An antibody Fv against a BlaI/MecI/CopY family regulator

The target is a BlaI/MecI/CopY family transcriptional regulator from a Planctomycetales bacterium, or possibly one domain of it. Its binding site combines loops with the neighboring helices and strands.

Target: MVHGKEYAVEDVSKTEMEIMLVLWEREPTTVREIAQAVYGRHSQSLHATIKSLLERLIRKNFVTCDRTAHVHLFTAAIAKQSFVQAQIDRLAENVFEGNVGSVLLSMVEQIRLSKKDRATIEDILEKIK

Starting Fv: VH: EVQLQQSGPELVKPGASVKMSCKASGYTFTYYLMHWVKQKPGQGLEWIGYIYASEDVTKYNEKFKGKATLTSDKSSSTAYMELSSLASEDSAVYYCARRKKSGGFAYWGQGTLVTVSA VL: NIMMTQSPSSLAVSAGEKVTMSCKSSQSLSQNPNIPKFLAWYQQKPGQSPKLLIYWVSTRASGVPDRFTGSGSGTDFTLTISSVQAEDLAVYYCHQYAGSYTFGGGTKLEIK

Here is the predicted structure of the unmutated complex.
């Protein structure tokens, strides 16, 4: 166990991530809408599966549910940008000793950059100054 | 650009009904709740309810059950509120509003003034 | 329903002064300390619709000046204006949006 300042981000499964992507696109959603978006259909068995996944996401603090309407309405509890930042921080902590700059450097060094990519990176660096 | 355009002011008699509209543009109407908020002259804000057009789901503040009826028309991206059995305490500005993703009410209509005159 | 109580109901200050106003909820807005609390602040200038200033207790909405700061935890929340300007004349409302949608009674800010 690494003794960093914060043990930040719980893992999500592939299907849980697909659900989060739906929730970040809409606010709110229903189980039926999630089934349609993720599987292209819905059924009683898909309804139960998605409800179980949503309960897991609620326990992870990524989703909230309004149970007071006659249909349960689900909303992302974490902004997409905040979730992405937490994933980057987890990678930095677990692989790069908490150094986010080393994560960025590794990404730049591992990728063959087109001229377009280089221009984009240069523009970003100017904005940071 | 998100915009909420509300219908014009209404002057009505006690006991009548009024139906006002809120036309949404600049976003996918069925992806968000449309909220309604009451403000009496010189007074605070009071939440009435919402409609989720995608599933035709409504929720009302208990105080407004039987007073307000929320509907929508998906094809025109328009939410409606009907107020029934109007009385002097119903004289107010009525706003439609929409949440920012994962945030508070970032988008408000300009308000519809309802005046109930004896 | 969660009740929201604001204080003071009104205040008057000189331009450049610091202002702090309070909002209290009748119960905690979140049971889990890791979930951001659904608390917002709005500014309403005379004759205008409300404008979102702060959401998630302390996150400034786009275009809101740095002088506006939200803070708080549990049931106690504050809005601070670090150096009041003439254009800040308005009524300020807190609002919880955690399942029900309750506004505070408002704090009217006047500039001397």
């Amino acid at each position: 166990m690494v003794h960093g300042k914060e043990y930040a981000v719980e893992d999500v499964s592939k299907t849980e991530m697909e659900i989060m992507l739906v929730l970040w696109e809409r606010e709110p959603t229903t189980v039926r809408e999630i089934a349609q978006a993720v599987y292209g259909r819905h059924s009683q068995s898909l309804h139960a599966t998605i409800k179980s996944l949503l309960e897991r996401l609620i326990r992870k603090n990524f989703v909230t549910c309004d149970r007071t309407a006659h249909v349960h309405l689900f909303t992302a509890a974490i902004a997409k940008q905040s979730f992405v930042q937490a994933q980057i921080d987890r990678l930095a902590e677990n692989v790069f000793e908490g150094n986010v700059g080393s994560v960025l450097l590794s990404m730049v060094e591992q990728i063959r950059l087109s001229k377009k990519d280089r221009a984009t990176i240069e523009d970003i660096l100017e904005k940071i100054k | 650009e998100v915009q909420l355009q509300q219908s014009g002011p209404e002057l009505v008699k006690p006991g009548a009904s009024v139906k006002m509209s809120c036309k949404a543009s600049g976003y996918t109407f069925t992806y968000y709740l449309m909220h309604w908020v009451k403000q009496k002259p010189g007074q605070g804000l009071e939440w009435i309810g919402y409609i989720y057009a995608s599933e035709d789901v409504t929720k009302y503040n208990e105080k407004f059950k039987g007073k307000a009826t929320l509907t929508s028309d998906k094809s025109s991206s328009t939410a409606y509120m009907e107020l029934s059995s109007l009385a002097s305490e119903d004289s107010a500005v009525y706003y439609c509003a929409r949440r920012k993703k994962s945030g508070g009410f970032a988008y408000w209509g300009q308000g519809t003034l309802v005046t109930v005159s004896a | 329903n969660i009740m929201m109580t604001q204080s003071p109901s009104s205040l008057a200050v000189s331009a450049g002064e610091k202002v702090t106003m309070s909002c209290k909820s009748s119960q905690s807005l979140s049971q889990n300390p890791n979930i951001p609390k659904f608390l917002a602040w709005y500014q309403q200038k005379p004759g205008q619709s409300p404008k979102l200033l702060i959401y998630w207790v302390s996150t400034r909405a786009s275009g809101v000046p740095d002088r506006f700061t939200g803070s708080g935890s549990g049931t106690d929340f504050t809005l601070t204006i670090s150096s009041v300007q003439a254009e800040d004349l308005a009524v300020y409302y807190c609002h919880q949006y955690a399942g029900s949608y309750t506004f505070g009674g408002g704090t009217k800010l006047e500039i001397k």

The heavy chain meets a partly acidic stretch from Trp24 to Glu33 and reaches across to Asp66 and Leu73, while the light chain touches Asn61. Antibody residues carry H: or L: and are numbered sequentially along each chain; target residues have no prefix. All structures and outcomes here are computed, with predicted interfaces standing in for binding experiments. Each mutant is built on and compared with the reference, the best design so far.

The first mutant combines H:Leu33Tyr, H:Val57Leu and H:Arg99Ala. The leucine rests on Pro28, the valine on Val71, and the arginine forms a salt bridge with Glu27. The modelled interaction gets far weaker, with no reliable pose. Losing the bridge or crowding Pro28 could be responsible.

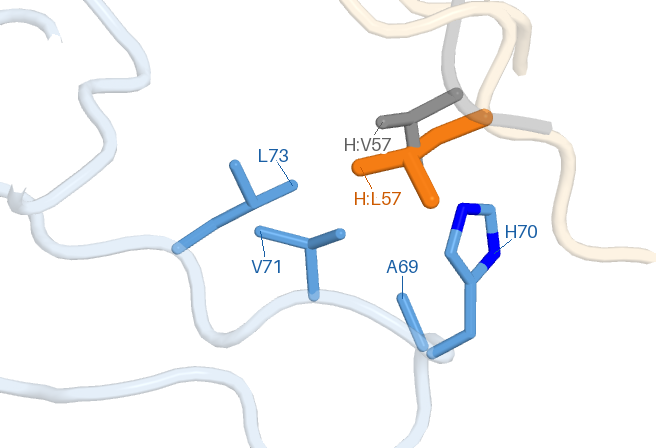
H:Val57Leu near Ala69, Val71 and Leu73, with old side chains in gray, new in orange and target residues in blue. In every panel, a dashed line is a polar contact in that particular model; the text counts only contacts that most of the models share.

Next come H:Tyr31Asp, H:Tyr52Trp and H:Glu55Tyr. H:Tyr31 lies against Glu25 and Arg26 and bonds backbone to backbone with Glu27. H:Tyr52 covers Pro28 and Leu73 and hydrogen-bonds to Glu33 and the Pro28 backbone, while H:Glu55 pairs with Arg32. Predicted binding falls sharply, and the Fv cannot be placed confidently. Tryptophan probably cannot reproduce the tyrosine's bonds, though the other changes also remove a ring and a charge pair.

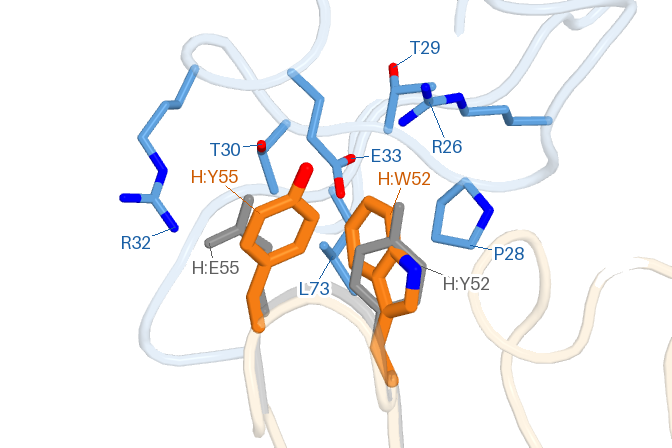
H:Tyr52Trp and H:Glu55Tyr laid onto the reference pose, near Pro28, Arg32 and Glu33.

H:Tyr31Lys and H:Tyr32Arg replace the rings lying along Glu25 to Glu27, and H:Tyr52Trp again replaces the one over Pro28. The modelled interaction is much weaker, and the pose uncertain. Positive charge might seem to suit the glutamates, but here it comes at the cost of three tyrosines and their packing.

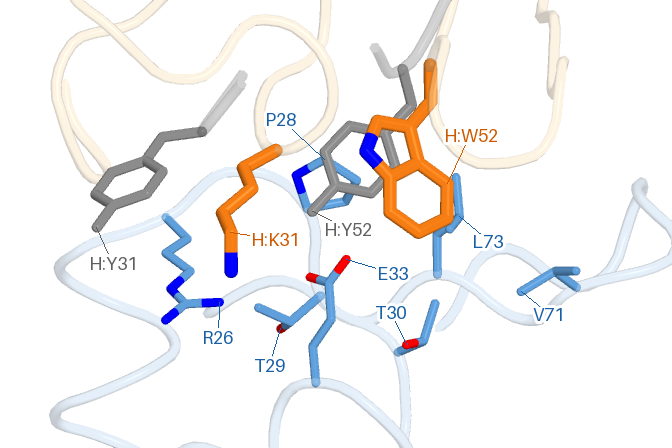
H:Tyr52Trp and H:Tyr31Lys near Arg26, Pro28 and Glu33.

H:Tyr32Asn and H:Arg99Gln change two neighbors of Glu27, one packed against it and the other salt-bridged. This brings a large loss in predicted binding and no trustworthy pose. Neutral amides presumably replace neither the ring's surface nor the arginine's charge.

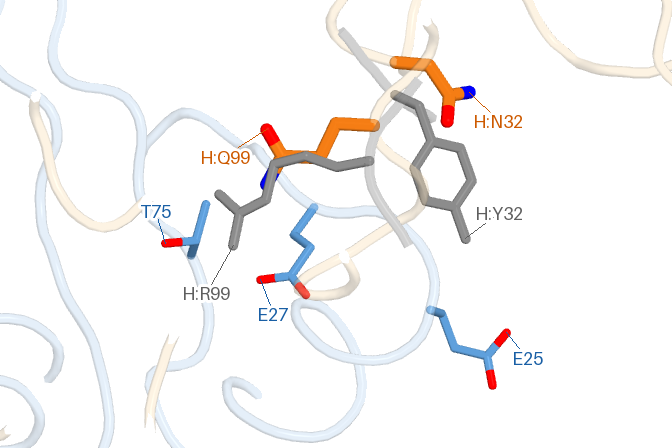
H:Tyr32Asn and H:Arg99Gln near Glu25 and Glu27.

H:Tyr31Ile and H:Tyr32Lys revisit the rings along Glu25 to Glu27, joined by H:Ser102Tyr, where the serine's backbone bonds to Glu27. Again the modelled interaction gets far weaker, without a settled pose. Each mutant so far that removes the ring at H:32 behaves this way, which suggests it matters.

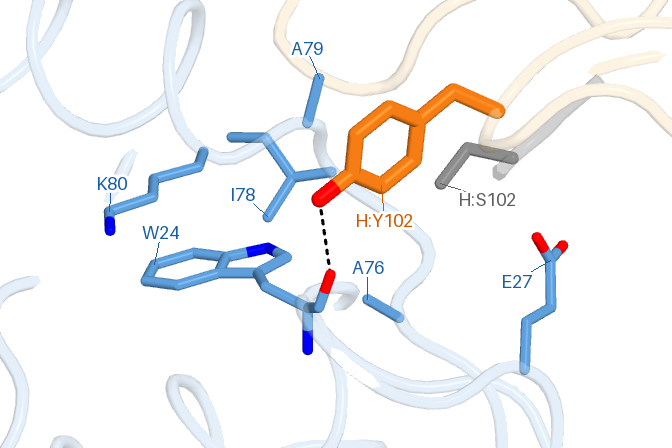
H:Ser102Tyr near Trp24, Glu27, Ala76 and Ile78.

The next mutant carries H:Tyr50Leu, H:Ser54Asn and L:Phe38Met. The tyrosine bonds to Asp66 and touches Leu73, the serine bonds to Glu33, and the phenylalanine has no steady contact. Predicted binding drops steeply, and no dependable pose remains to show why.

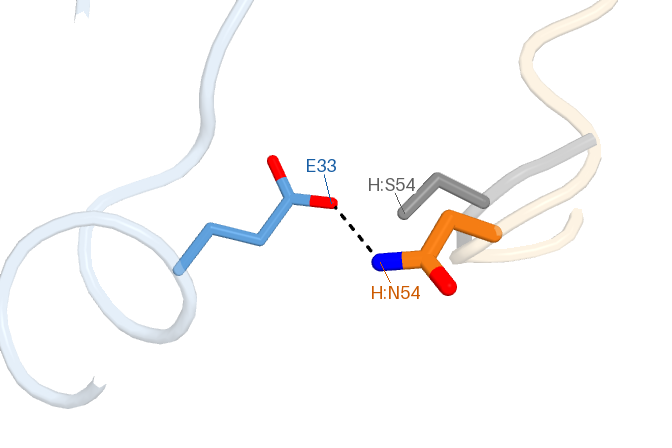
H:Ser54Asn beside Glu33.

H:Tyr50Leu, at the Asp66 and Leu73 contact, is now tried with H:Lys101Ile and L:Asn32Asp. The lysine bonds to the Trp24 backbone and touches Glu25, and the asparagine bonds to Asn61. The modelled interaction is essentially unchanged. H:Leu50 and L:Asp32 make no lasting contact, while H:Ile101 settles against Trp24 and Glu27, perhaps compensating. Since H:Leu50 is tolerated here, suspicion for the previous result shifts toward H:Ser54Asn or L:Phe38Met. The starting design remains the reference.

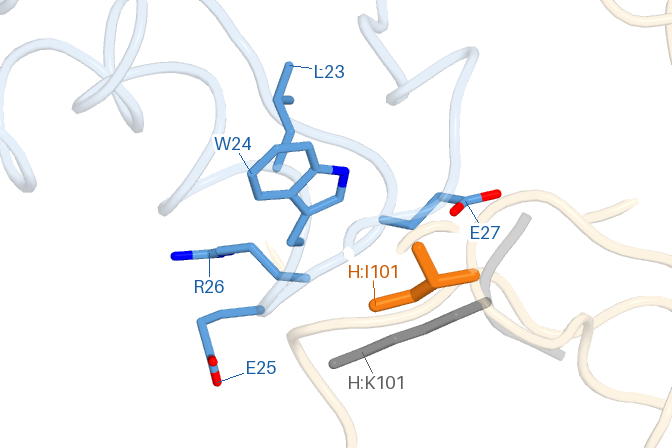
H:Lys101Ile near Trp24, Glu25 and Glu27.

H:Tyr31Trp, H:Lys101Gln and L:Ile35Tyr follow, at residues touching Glu25 and Arg26, Trp24 and Glu25, and Asn61, respectively. The modelled interaction gets stronger, and this becomes the reference. H:Trp31 preserves the tyrosine's contacts, and H:Gln101 keeps the backbone bond to Trp24 while packing on that residue. L:Tyr35 lies on Asn61 and Phe62 and bonds to the Lys60 backbone. Elsewhere, H:Tyr32 gains a bond to the Glu25 backbone and L:Trp56 reaches Ile78. Broader packing plausibly helps, though no change can be credited alone.

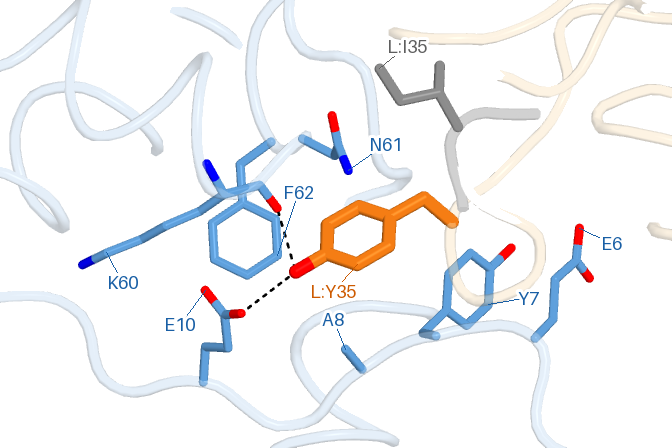
L:Ile35Tyr near Lys60, Asn61 and Phe62.

H:Trp31His shrinks the ring on Glu25 and Arg26, H:Lys100Arg alters a residue that only grazes Glu27, and L:Tyr35Ile reverts the contact with Lys60 to Phe62. Predicted binding weakens. The histidine no longer packs on Glu25, the isoleucine reaches only Asn61, and the arginine stays peripheral. The lost surface may outweigh a new bond from H:Tyr52 to Arg26.

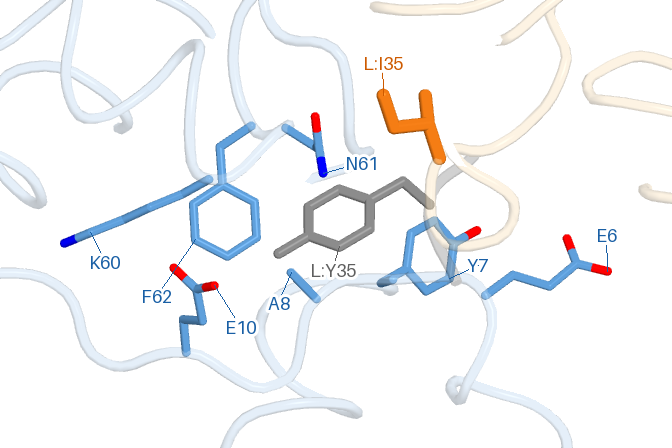
L:Tyr35Ile near Lys60, Asn61 and Phe62.

In the reference, H:Val57 now touches Ala69, H:Gln101 holds Trp24 and L:Lys37 has no regular partner. Making H:Val57Leu, H:Gln101His and L:Lys37Leu gives a weaker modelled interaction. H:Leu57 adds Leu73, and L:Leu37 makes no steady contact. H:His101 bonds to the Trp24 backbone and, through its own backbone, to Glu27, but stops packing on Trp24. L:Tyr35 also loses its Lys60 bond. With gains and losses mixed, the contacts give no clear explanation.

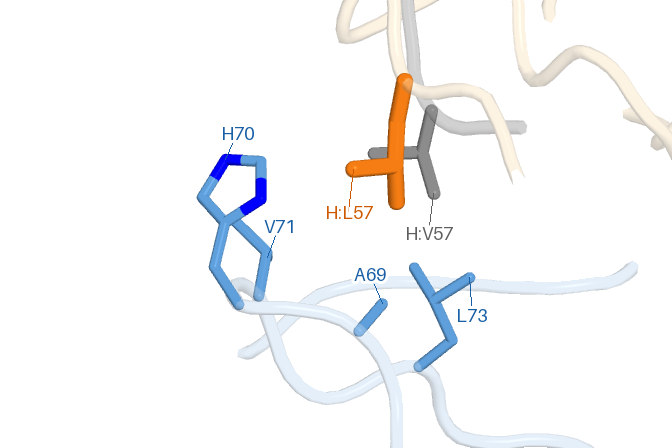
H:Val57Leu near Ala69, Val71 and Leu73.

H:Ser54Val, H:Arg99Asn and L:Trp56Arg act on the Glu33 hydrogen bond, the Glu27 salt bridge and a ring lying on Ala77 and Ile78. The modelled interaction gets weaker. The valine merely packs on Glu33, the asparagine bonds to the Glu27 backbone, and the arginine just brushes Ala79. H:Tyr50 also lets go of Asp66 and Leu73, and H:Tyr52 loses its Glu33 bond. Depriving these carboxylates of partners is a likely cost, as is uncovering the nonpolar patch.

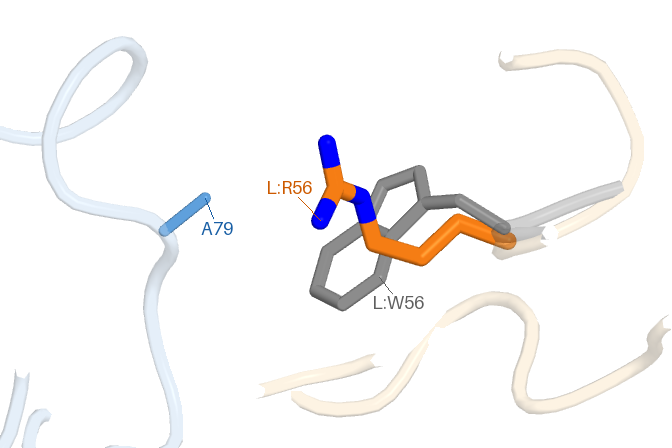
L:Trp56Arg near Ala79, with the old binder laid onto the new pose.

Then come H:Glu55Thr, L:Tyr35Lys and L:Lys37His. The glutamate touches Thr30 and pairs with Arg32, although it sits close to the like-charged Glu33. The tyrosine spans Lys60 to Phe62, and the lysine has no steady contact. Binding is predicted to weaken. H:Thr55 and L:Lys35 hardly reach the target, and L:His37 finds no partner. Any relief of repulsion from Glu33 seems too small to cover the lost bridge and packing.

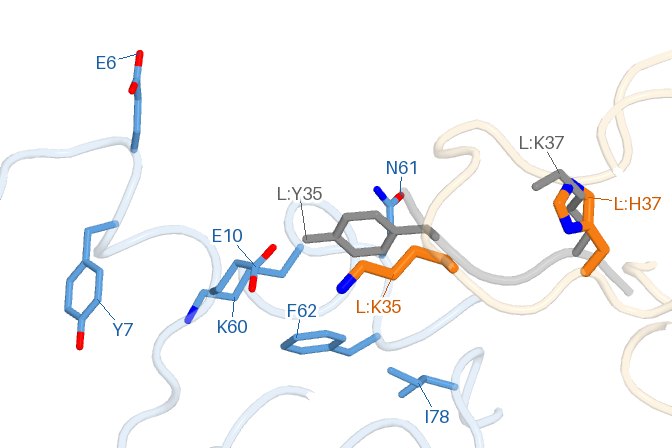
L:Tyr35Lys and L:Lys37His near Lys60, Asn61 and Phe62.

H:Glu55Arg and H:Arg99Lys alter the salt bridges to Arg32 and Glu27. The result is a weaker modelled interaction. H:Lys99 keeps both the packing and the bridge, whereas H:Arg55 lies on Val71 without pairing with Glu33. The missing Arg32 bridge is the likelier cause, though lysine may also be an imperfect substitute.

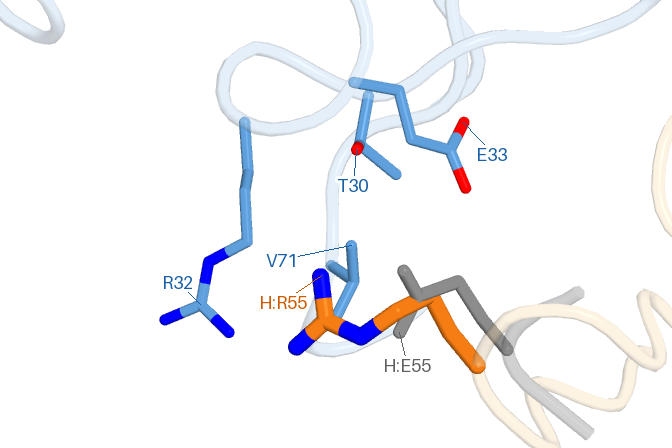
H:Glu55Arg near Arg32, Glu33 and Val71.

H:Tyr52Thr changes the ring that contacts Pro28, Glu33 and Leu73, and L:Pro33Thr a proline with no stable contact. The modelled interaction becomes far weaker, with no credible pose. Threonine is probably too short to span those partners, although losing the proline could also reshape the light-chain loop.

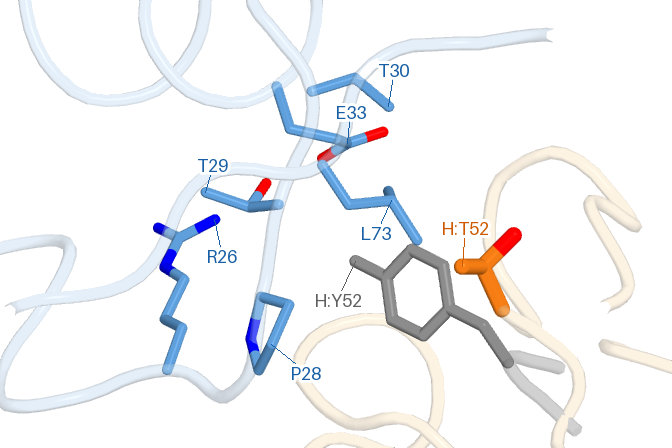
H:Tyr52Thr near Pro28, Glu33 and Leu73.

H:Tyr32Phe removes the hydroxyl from a residue that packs on Arg26 and Glu27 and bonds to the Glu25 backbone. With it comes H:Ser102Leu, where the serine bonds to Glu27 and the Ala76 backbone. Predicted binding strengthens, making this the reference. H:Phe32 keeps the packing without the bond, so the ring appears to be what counts. H:Leu102 retains its backbone bond to Glu27 and spreads over Ala76, Ile78 and Ala79. Covering this nonpolar patch plausibly outweighs the contacts lost elsewhere, at Leu73 and Ala77.

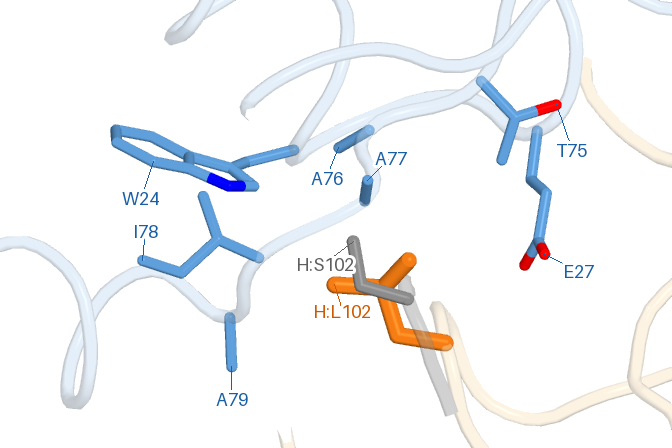
H:Ser102Leu near Glu27, Ala76, Ile78 and Ala79.

H:Tyr50Phe, L:Tyr35Ile and L:Pro36Asn are made on that design. H:Tyr50 bonds to Asp66; L:Tyr35 now bonds to the Asn61 backbone and lies on Asn61, Phe62, Ala77 and Ile78; the proline has no steady contact. The modelled interaction gets stronger, and all three are kept. H:Phe50 packs on Leu73, and L:Ile35 moves onto Thr64 and Ala77. L:Asn36 has no steady contact itself, but L:Pro33 now meets Asn61, and L:Asn34 bonds to the Asn61 backbone and touches Ile78. Removing the proline may let the loop resettle, which could explain why L:Tyr35Ile fares differently this time.

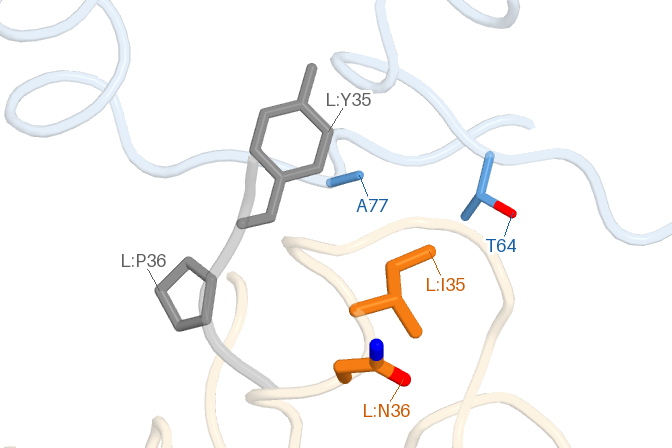
L:Tyr35Ile and L:Pro36Asn near Thr64 and Ala77, with the old binder laid onto the new pose.

This last mutant is the best overall, with a confidently modelled interface and far stronger predicted binding than the start. It carries H:Tyr31Trp, H:Tyr32Phe, H:Tyr50Phe, H:Lys101Gln, H:Ser102Leu and L:Pro36Asn.

Final Fv: VH: EVQLQQSGPELVKPGASVKMSCKASGYTFTWFLMHWVKQKPGQGLEWIGFIYASEDVTKYNEKFKGKATLTSDKSSSTAYMELSSLASEDSAVYYCARRKQLGGFAYWGQGTLVTVSA VL: NIMMTQSPSSLAVSAGEKVTMSCKSSQSLSQNPNINKFLAWYQQKPGQSPKLLIYWVSTRASGVPDRFTGSGSGTDFTLTISSVQAEDLAVYYCHQYAGSYTFGGGTKLEIK

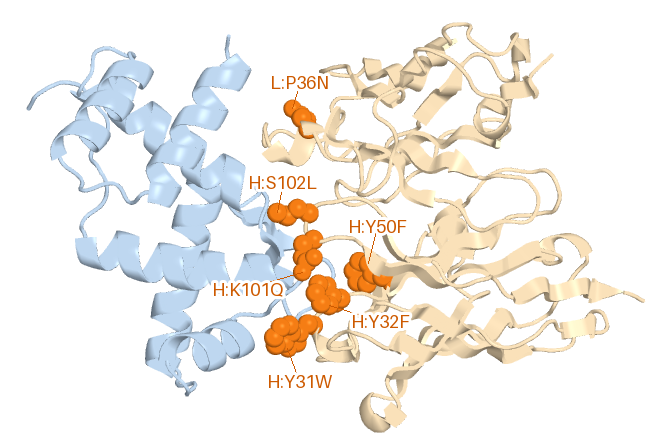
The final complex, target in pale blue and binder in pale orange, with side chains that differ from the start as orange spheres.

The predictions favor a binder that covers Glu25 to Pro28 with aromatic rings at H:31 and H:32 and leucine at H:33, while satisfying the exposed charges. That means H:Arg99 for Glu27, H:Glu55 for Arg32, H:Lys59 for Asp66, and the hydroxyls of H:Tyr52 and H:Ser54 for Glu33. They also favor nonpolar side chains on nonpolar surfaces: H:Phe50 on Leu73, and H:Leu102, L:Ile35 and L:Trp56 around Ala76 to Ala79, with the light-chain loop bonding to the Asn61 backbone.

They disfavor swapping the rings at H:31 and H:32 for small or charged residues, replacing H:Tyr52 with anything tried here, and giving up the salt bridges at H:55 and H:99. Because the changes always came in groups, these preferences are inferences from patterns across mutants.